# Mutating a minibinder against a Limnohabitans cyclic nucleotide-binding domain

The target, a cyclic nucleotide-binding domain-containing protein from Limnohabitans: MSSTFDEIKLEEGQILFKAGEPADKLYFIQSGTIRMADKNTGAVFATLKEGDSFGEQAMLQGGIRGATALAGEGTVLLEITAEGLRGLLKTASPILTAVFEAMMLQQNMQNALRTKA

The starting binder, of 93 residues: MSAAEEIAILVEELNKLVKKVRKRAKKVQKKTSDPELKSLIKRMRIVLKKIANAGDDTKADPNLSDKEKFNLLDFFFITVDKFNEDLDIIEAM

The binder's second and third helices lie against a helical stretch of the target, from I95 to K116. Every structure and binding outcome here comes from computation, not experiment. Each design mutates the incumbent, the best binder so far, and is compared with it.

## Design 1: D34Y, M44F, V47Y, D57R

Binder D34 forms a salt bridge with target K116, M44 grazes L105 and M109, V47 rests against E101, A102 and L105, and D57 touches I95. With these mutations, modelled binding drops sharply. The variant cannot be placed reliably. Larger rings may crowd the target helix, but no single mutation can be blamed.

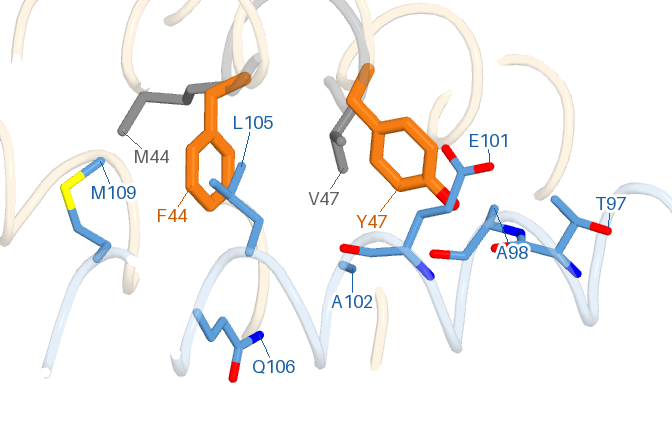
V47Y and M44F overlaid on the incumbent's pose near target A102, L105 and M109, with old side chains gray, new ones orange and target residues blue. Dashes in these pictures mark polar contacts in a single prediction; the text follows the consensus of the predictions, so the two can differ.

## Design 2: K50R, D57Y, K82R, D86E

Binder K50 pairs with target E101, D57 touches I95, K82 brushes Q106, and D86 meets M109 and L113. Given these mutations, the variant is expected to roughly equal the incumbent, which stays. R50 keeps the salt bridge, Y57 adds target P94, and E86 hydrogen-bonds to Q106. R82 reaches target D52 and the E50 backbone, but nears the like-charged K49. Extra contacts alone do not ensure a predicted gain.

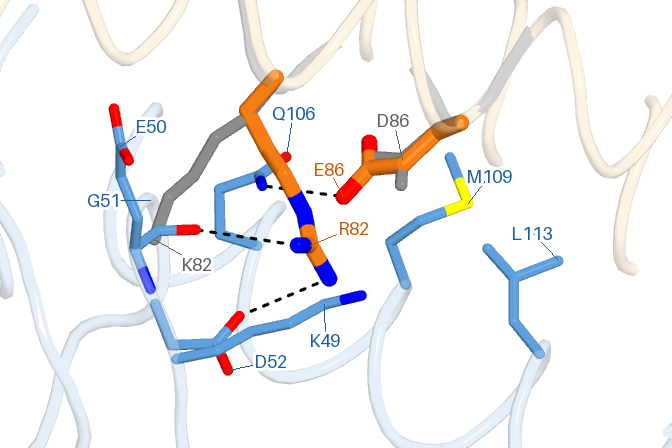
D86E and K82R near target D52 and Q106, with the old binder overlaid on the new pose.

## Design 3: F83Y

Binder F83, in helix 3, lies against target L105 and Q106. F83Y is expected to leave affinity about unchanged and is not kept. The ring holds its contacts and the hydroxyl bonds to the target's A102 backbone, perhaps only repaying the cost of leaving water.

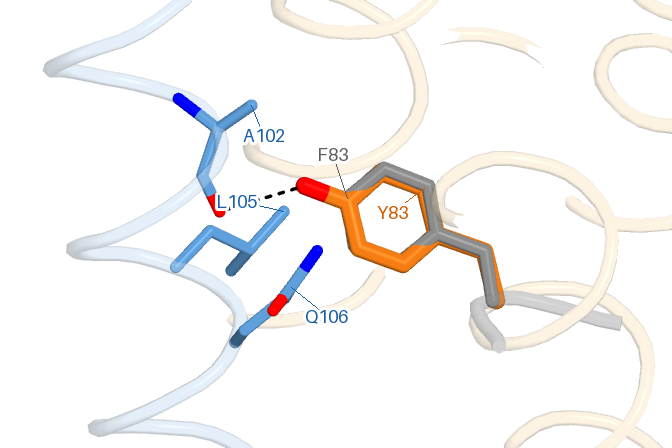
F83Y beside target A102, L105 and Q106.

## Design 4: N71P, F83Y

Binder N71 has no stable partner, while F83 meets target L105 and Q106. The pair appears, in the prediction, to have little effect on binding, so the incumbent stands. Y83 again bonds to the A102 backbone. P71 only skims target Q30 and L78, probably too lightly to matter.

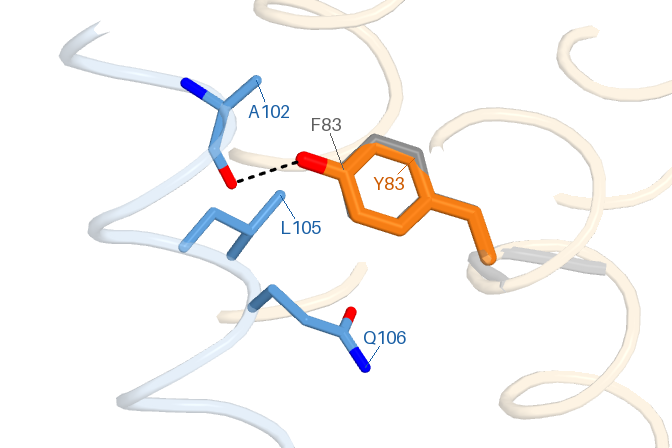
F83Y near target A102, L105 and Q106, with the old binder overlaid on the new pose.

## Design 5: E36Y, L40Y

In helix 2, binder E36 pairs with target K116 and L40 rests on M109. With tyrosine at both, predicted binding falls steeply. No dependable complex emerges. Lost charge, added bulk or both could be responsible.

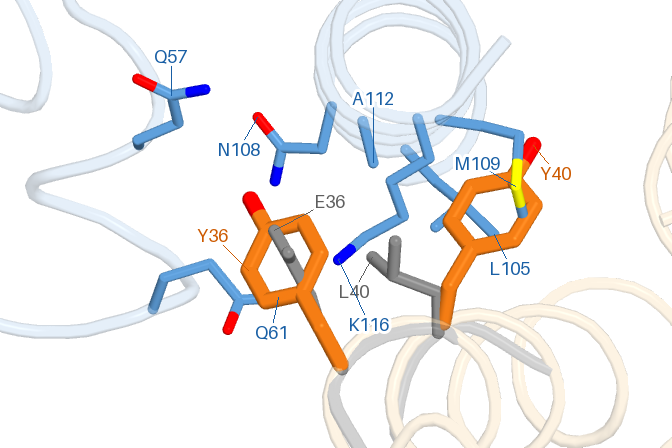
L40Y and E36Y overlaid on the incumbent's pose near target M109 and K116.

## Design 6: N71P, F75I, K82R, D86N

Along helix 3, binder N71 lacks a partner, F75 covers target V99, A102 and M103, K82 brushes Q106, and D86 meets M109 and L113. Given these mutations, the variant is expected to surpass the incumbent, and replaces it.

P71 and I75 now touch target L78, with I75 also on F28 and V99. R82 forms a salt bridge with target D52 and hydrogen bonds to Q110 and the E50 backbone, while N86 bonds to Q106. Helix 3 plausibly gains by joining the target's strands to its helix, though the credit cannot be divided.

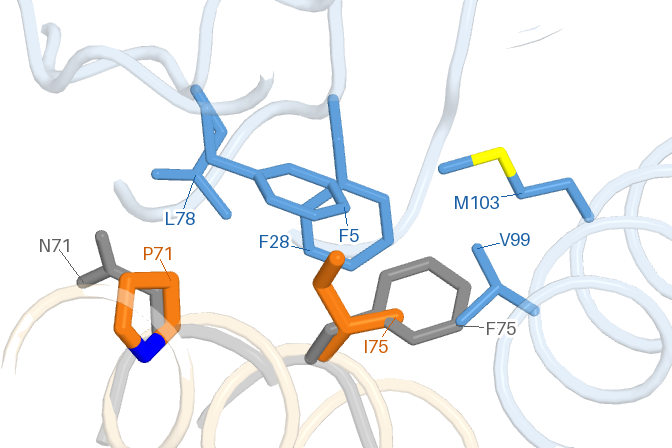
F75I and N71P near target F28, L78 and V99, with the old binder overlaid on the new pose.

## Design 7: L72Y, I78L

Binder L72 touches target F5 and I95, and binder I78 lies against F28, Q30 and E50. These mutations are expected to leave affinity much as it is, and are not retained. Y72 extends to target L96 and V99, and the new leucine keeps isoleucine's partners. Binder P71 and R82 lose contacts, which may cancel any gain.

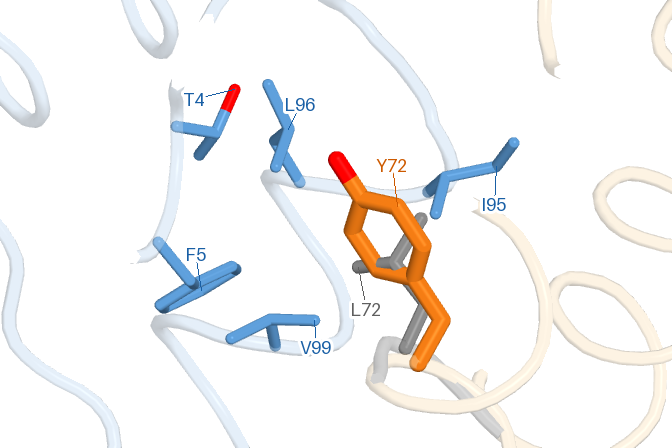
L72Y among target F5, I95, L96 and V99.

## Design 8: K50E, I75V

Binder K50 pairs with target E101, and I75 touches F28, L78 and V99. The two mutations appear to impair modelled binding and are dropped. The salt bridge gives way to an acid facing an acid, and the shorter valine reaches only F28. Either loss could explain the decline.

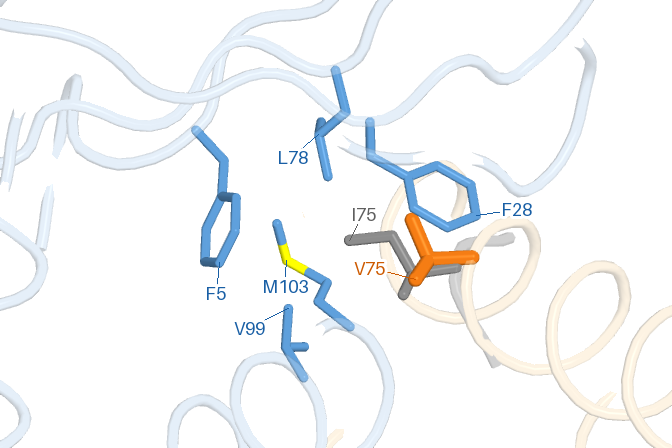
I75V near target F28, L78 and V99.

## Design 9: D61S, I89E

Binder D61, in a loop, grazes target I95, and I89 rests on L113. With both mutated, predicted binding rises greatly, and this becomes the incumbent. S61 has no lasting partner and E89 still touches L113. Elsewhere, binder A54 and N63 pick up target I95 and T91, but the contacts do not explain so large a gain.

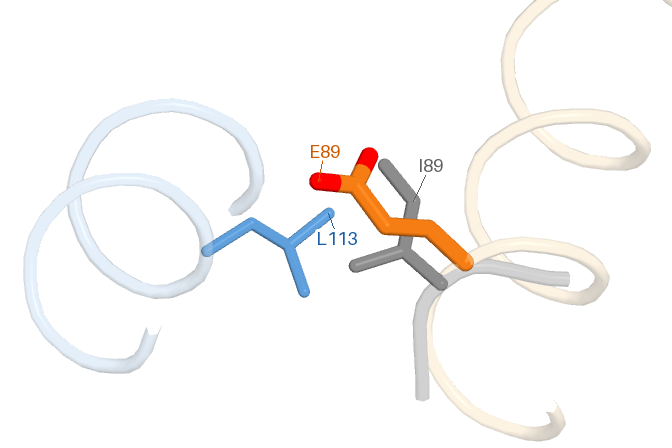
I89E beside target L113.

## Design 10: N63D, R82K

Binder N63 touches target T91, while R82 bonds to D52, Q110 and the E50 backbone. Given these mutations, the variant is expected to fall short of the incumbent. D63 keeps T91, but K82 merely touches E50. Lysine probably cannot replace arginine's broad, multiply bonding tip, although N63D may contribute.

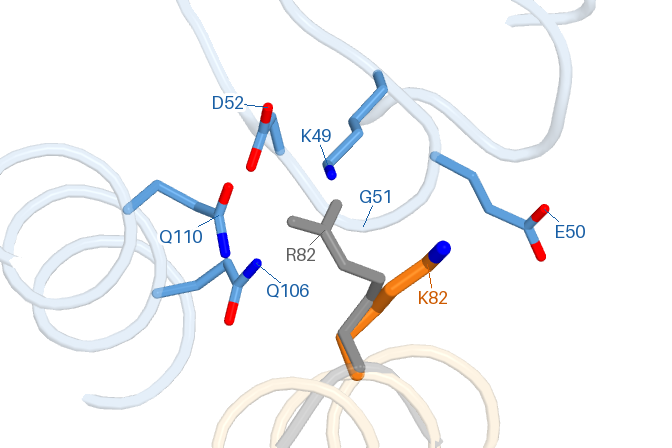
R82K near target E50, D52 and Q110.

## Design 11: M93F

M93, the binder's last residue, lies against target L113 and K116. M93F is expected to lower affinity greatly. The ring keeps both partners, while binder M44 loses target L105. A rigid side chain may fit less well than flexible methionine, but the contacts leave the size of the loss unexplained.

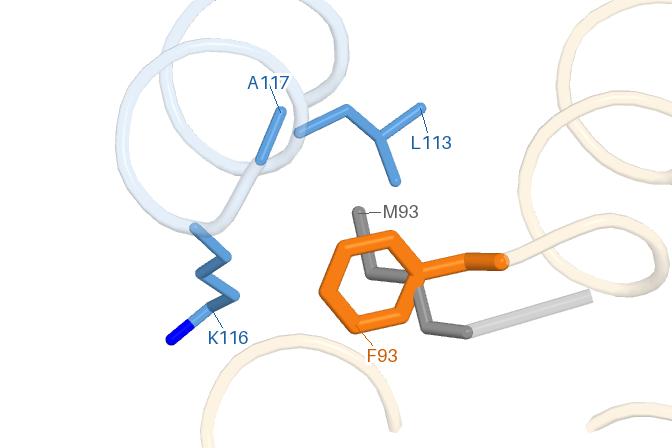
M93F beside target L113, K116 and A117.

## Design 12: L40N

Binder L40 rests on target M109. L40N appears to impair predicted binding severely. Asparagine still touches M109, and contacts form elsewhere, including a salt bridge from binder R43 to target E101. A polar amide is probably a poor substitute for leucine against methionine.

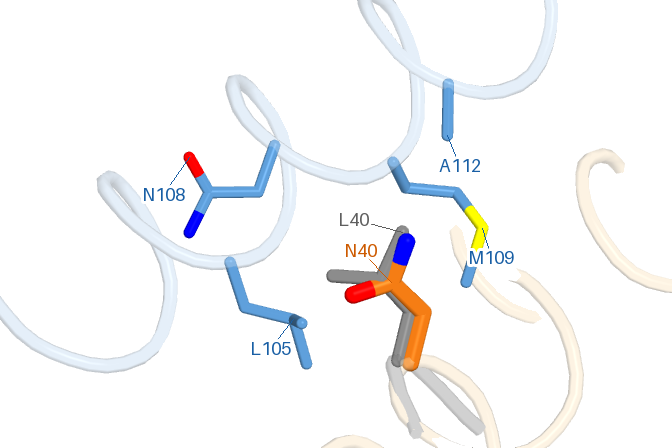
L40N near target L105 and M109.

## Design 13: D74L

Binder D74 hydrogen-bonds to target Q30, on a strand. With D74L, modelled binding drops sharply. Leucine touches target L78 instead, while binder P71 loses that residue and binder I78 loses E50. The hydrogen bond may hold helix 3 in register in a way that nonpolar contact cannot.

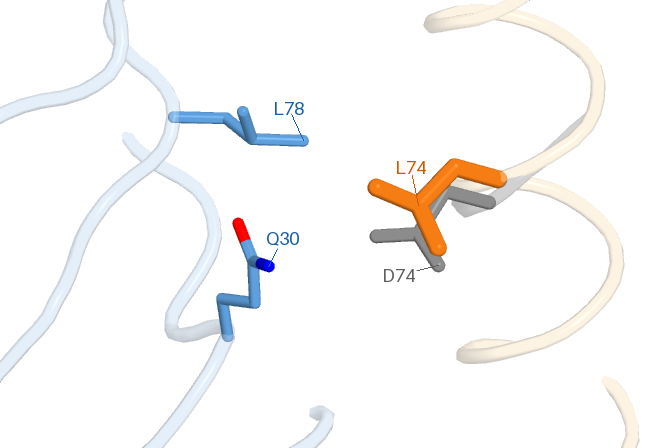
D74L beside target Q30 and L78.

## Design 14: E36W, R82N

Binder E36 pairs with target K116, and R82 links D52, Q110 and the E50 backbone. Given these mutations, the variant is expected to fall far below the incumbent. W36 lies along target A112, T115 and K116. N82 keeps the backbone bond but loses D52 and Q110. Both salt bridges vanish, a likely cost that cannot be apportioned.

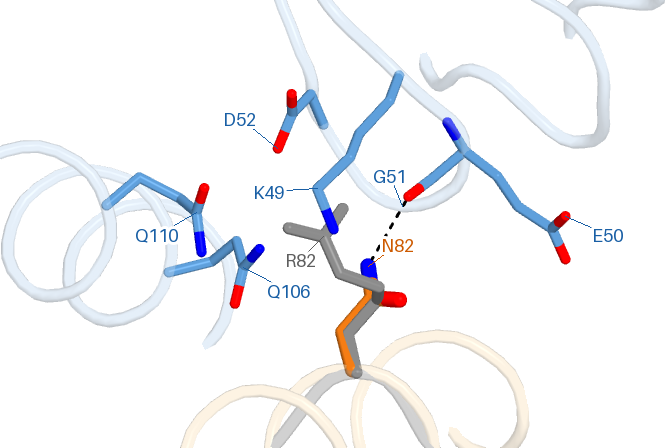
R82N near target E50, D52 and Q110.

## Design 15: E36A, L72F

Binder E36 pairs with target K116, and L72 touches F5 and I95. These mutations are expected to lower affinity greatly. The model finds no trustworthy arrangement. Since a ring at 72 was tolerated in design 7, suspicion falls on the missing acid, without proof.

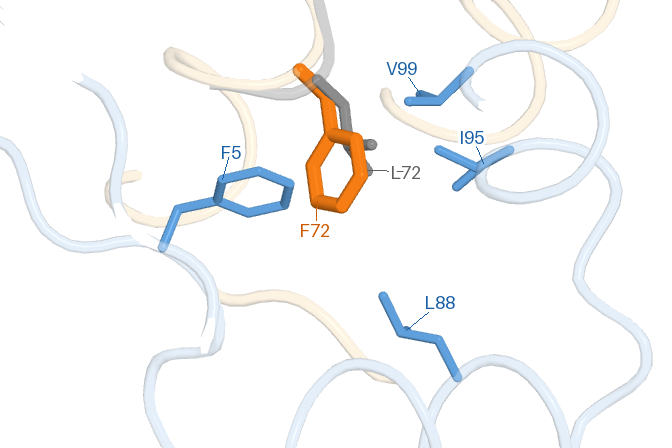
L72F near target F5, I95 and V99.

## Design 16: F83Y

Binder F83 still meets target L105 and Q106, now with the mutations of designs 6 and 9 around it. F83Y appears to improve predicted binding and is adopted. The hydroxyl bonds to the A102 backbone as before, while binder M44 gains target M109 and I51 gains A102. Its neutral showing earlier suggests that the bond's value depends on the surrounding interface.

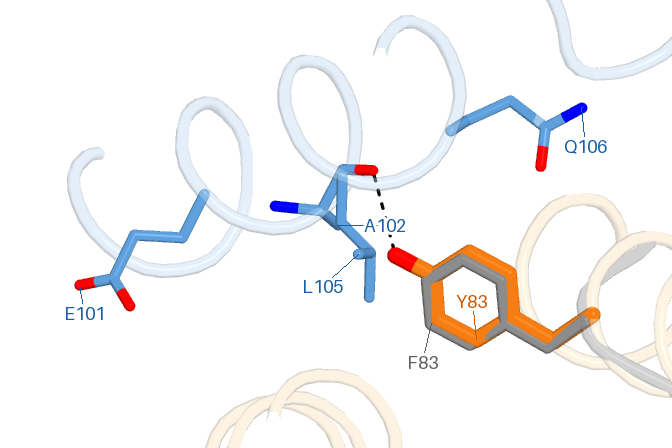
F83Y near target A102, L105 and Q106.

## Design 17: N86L

Binder N86 hydrogen-bonds to target Q106 and Q110 and touches M109 and L113. With N86L, computed binding falls steeply. Leucine retains only M109, and binder R82 also loses its bond to Q110. The target's glutamines probably need a polar partner here.

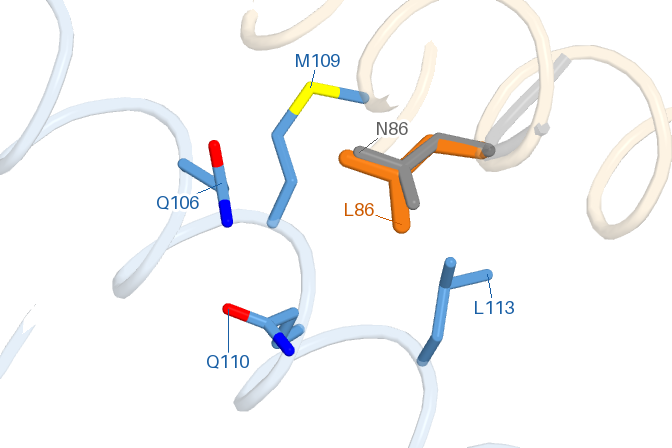
N86L among target Q106, M109, Q110 and L113.

## What the target asks of a binder

The best overall is design 16, predicted to bind far better than the start. It carries D61S, N71P, F75I, K82R, F83Y, D86N and I89E.

Its sequence: MSAAEEIAILVEELNKLVKKVRKRAKKVQKKTSDPELKSLIKRMRIVLKKIANAGDDTKASPNLSDKEKFPLLDIFFITVDRYNENLDEIEAM

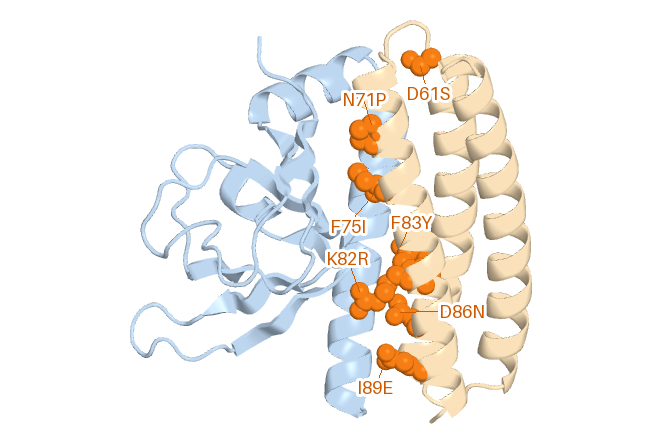
The whole final complex, target pale blue and binder pale orange, with mutated side chains as orange spheres.

The predictions favor nonpolar side chains on the target's hydrophobic patches: binder L40 against M109, I75 against F28 and L78, and flexible M93 near K116. They also favor specific polar partners: D74 for target Q30, N86 for Q106 and Q110, and, in the improved interface, Y83 for the A102 backbone.

Evidence from combined mutations supports arginine at binder position 82 for target D52, a positive charge at 50 for E101, and acids at 34 and 36 for K116. S61 and E89 are favored as a pair, for unclear reasons.

The predictions argue against trading hydrogen bonds for leucine at 74 or 86, asparagine at 40, and phenylalanine at 93. Less certainly, they discourage shortening 75 or 82 and loading helix 2 with aromatic rings at 36, 40, 44 or 47.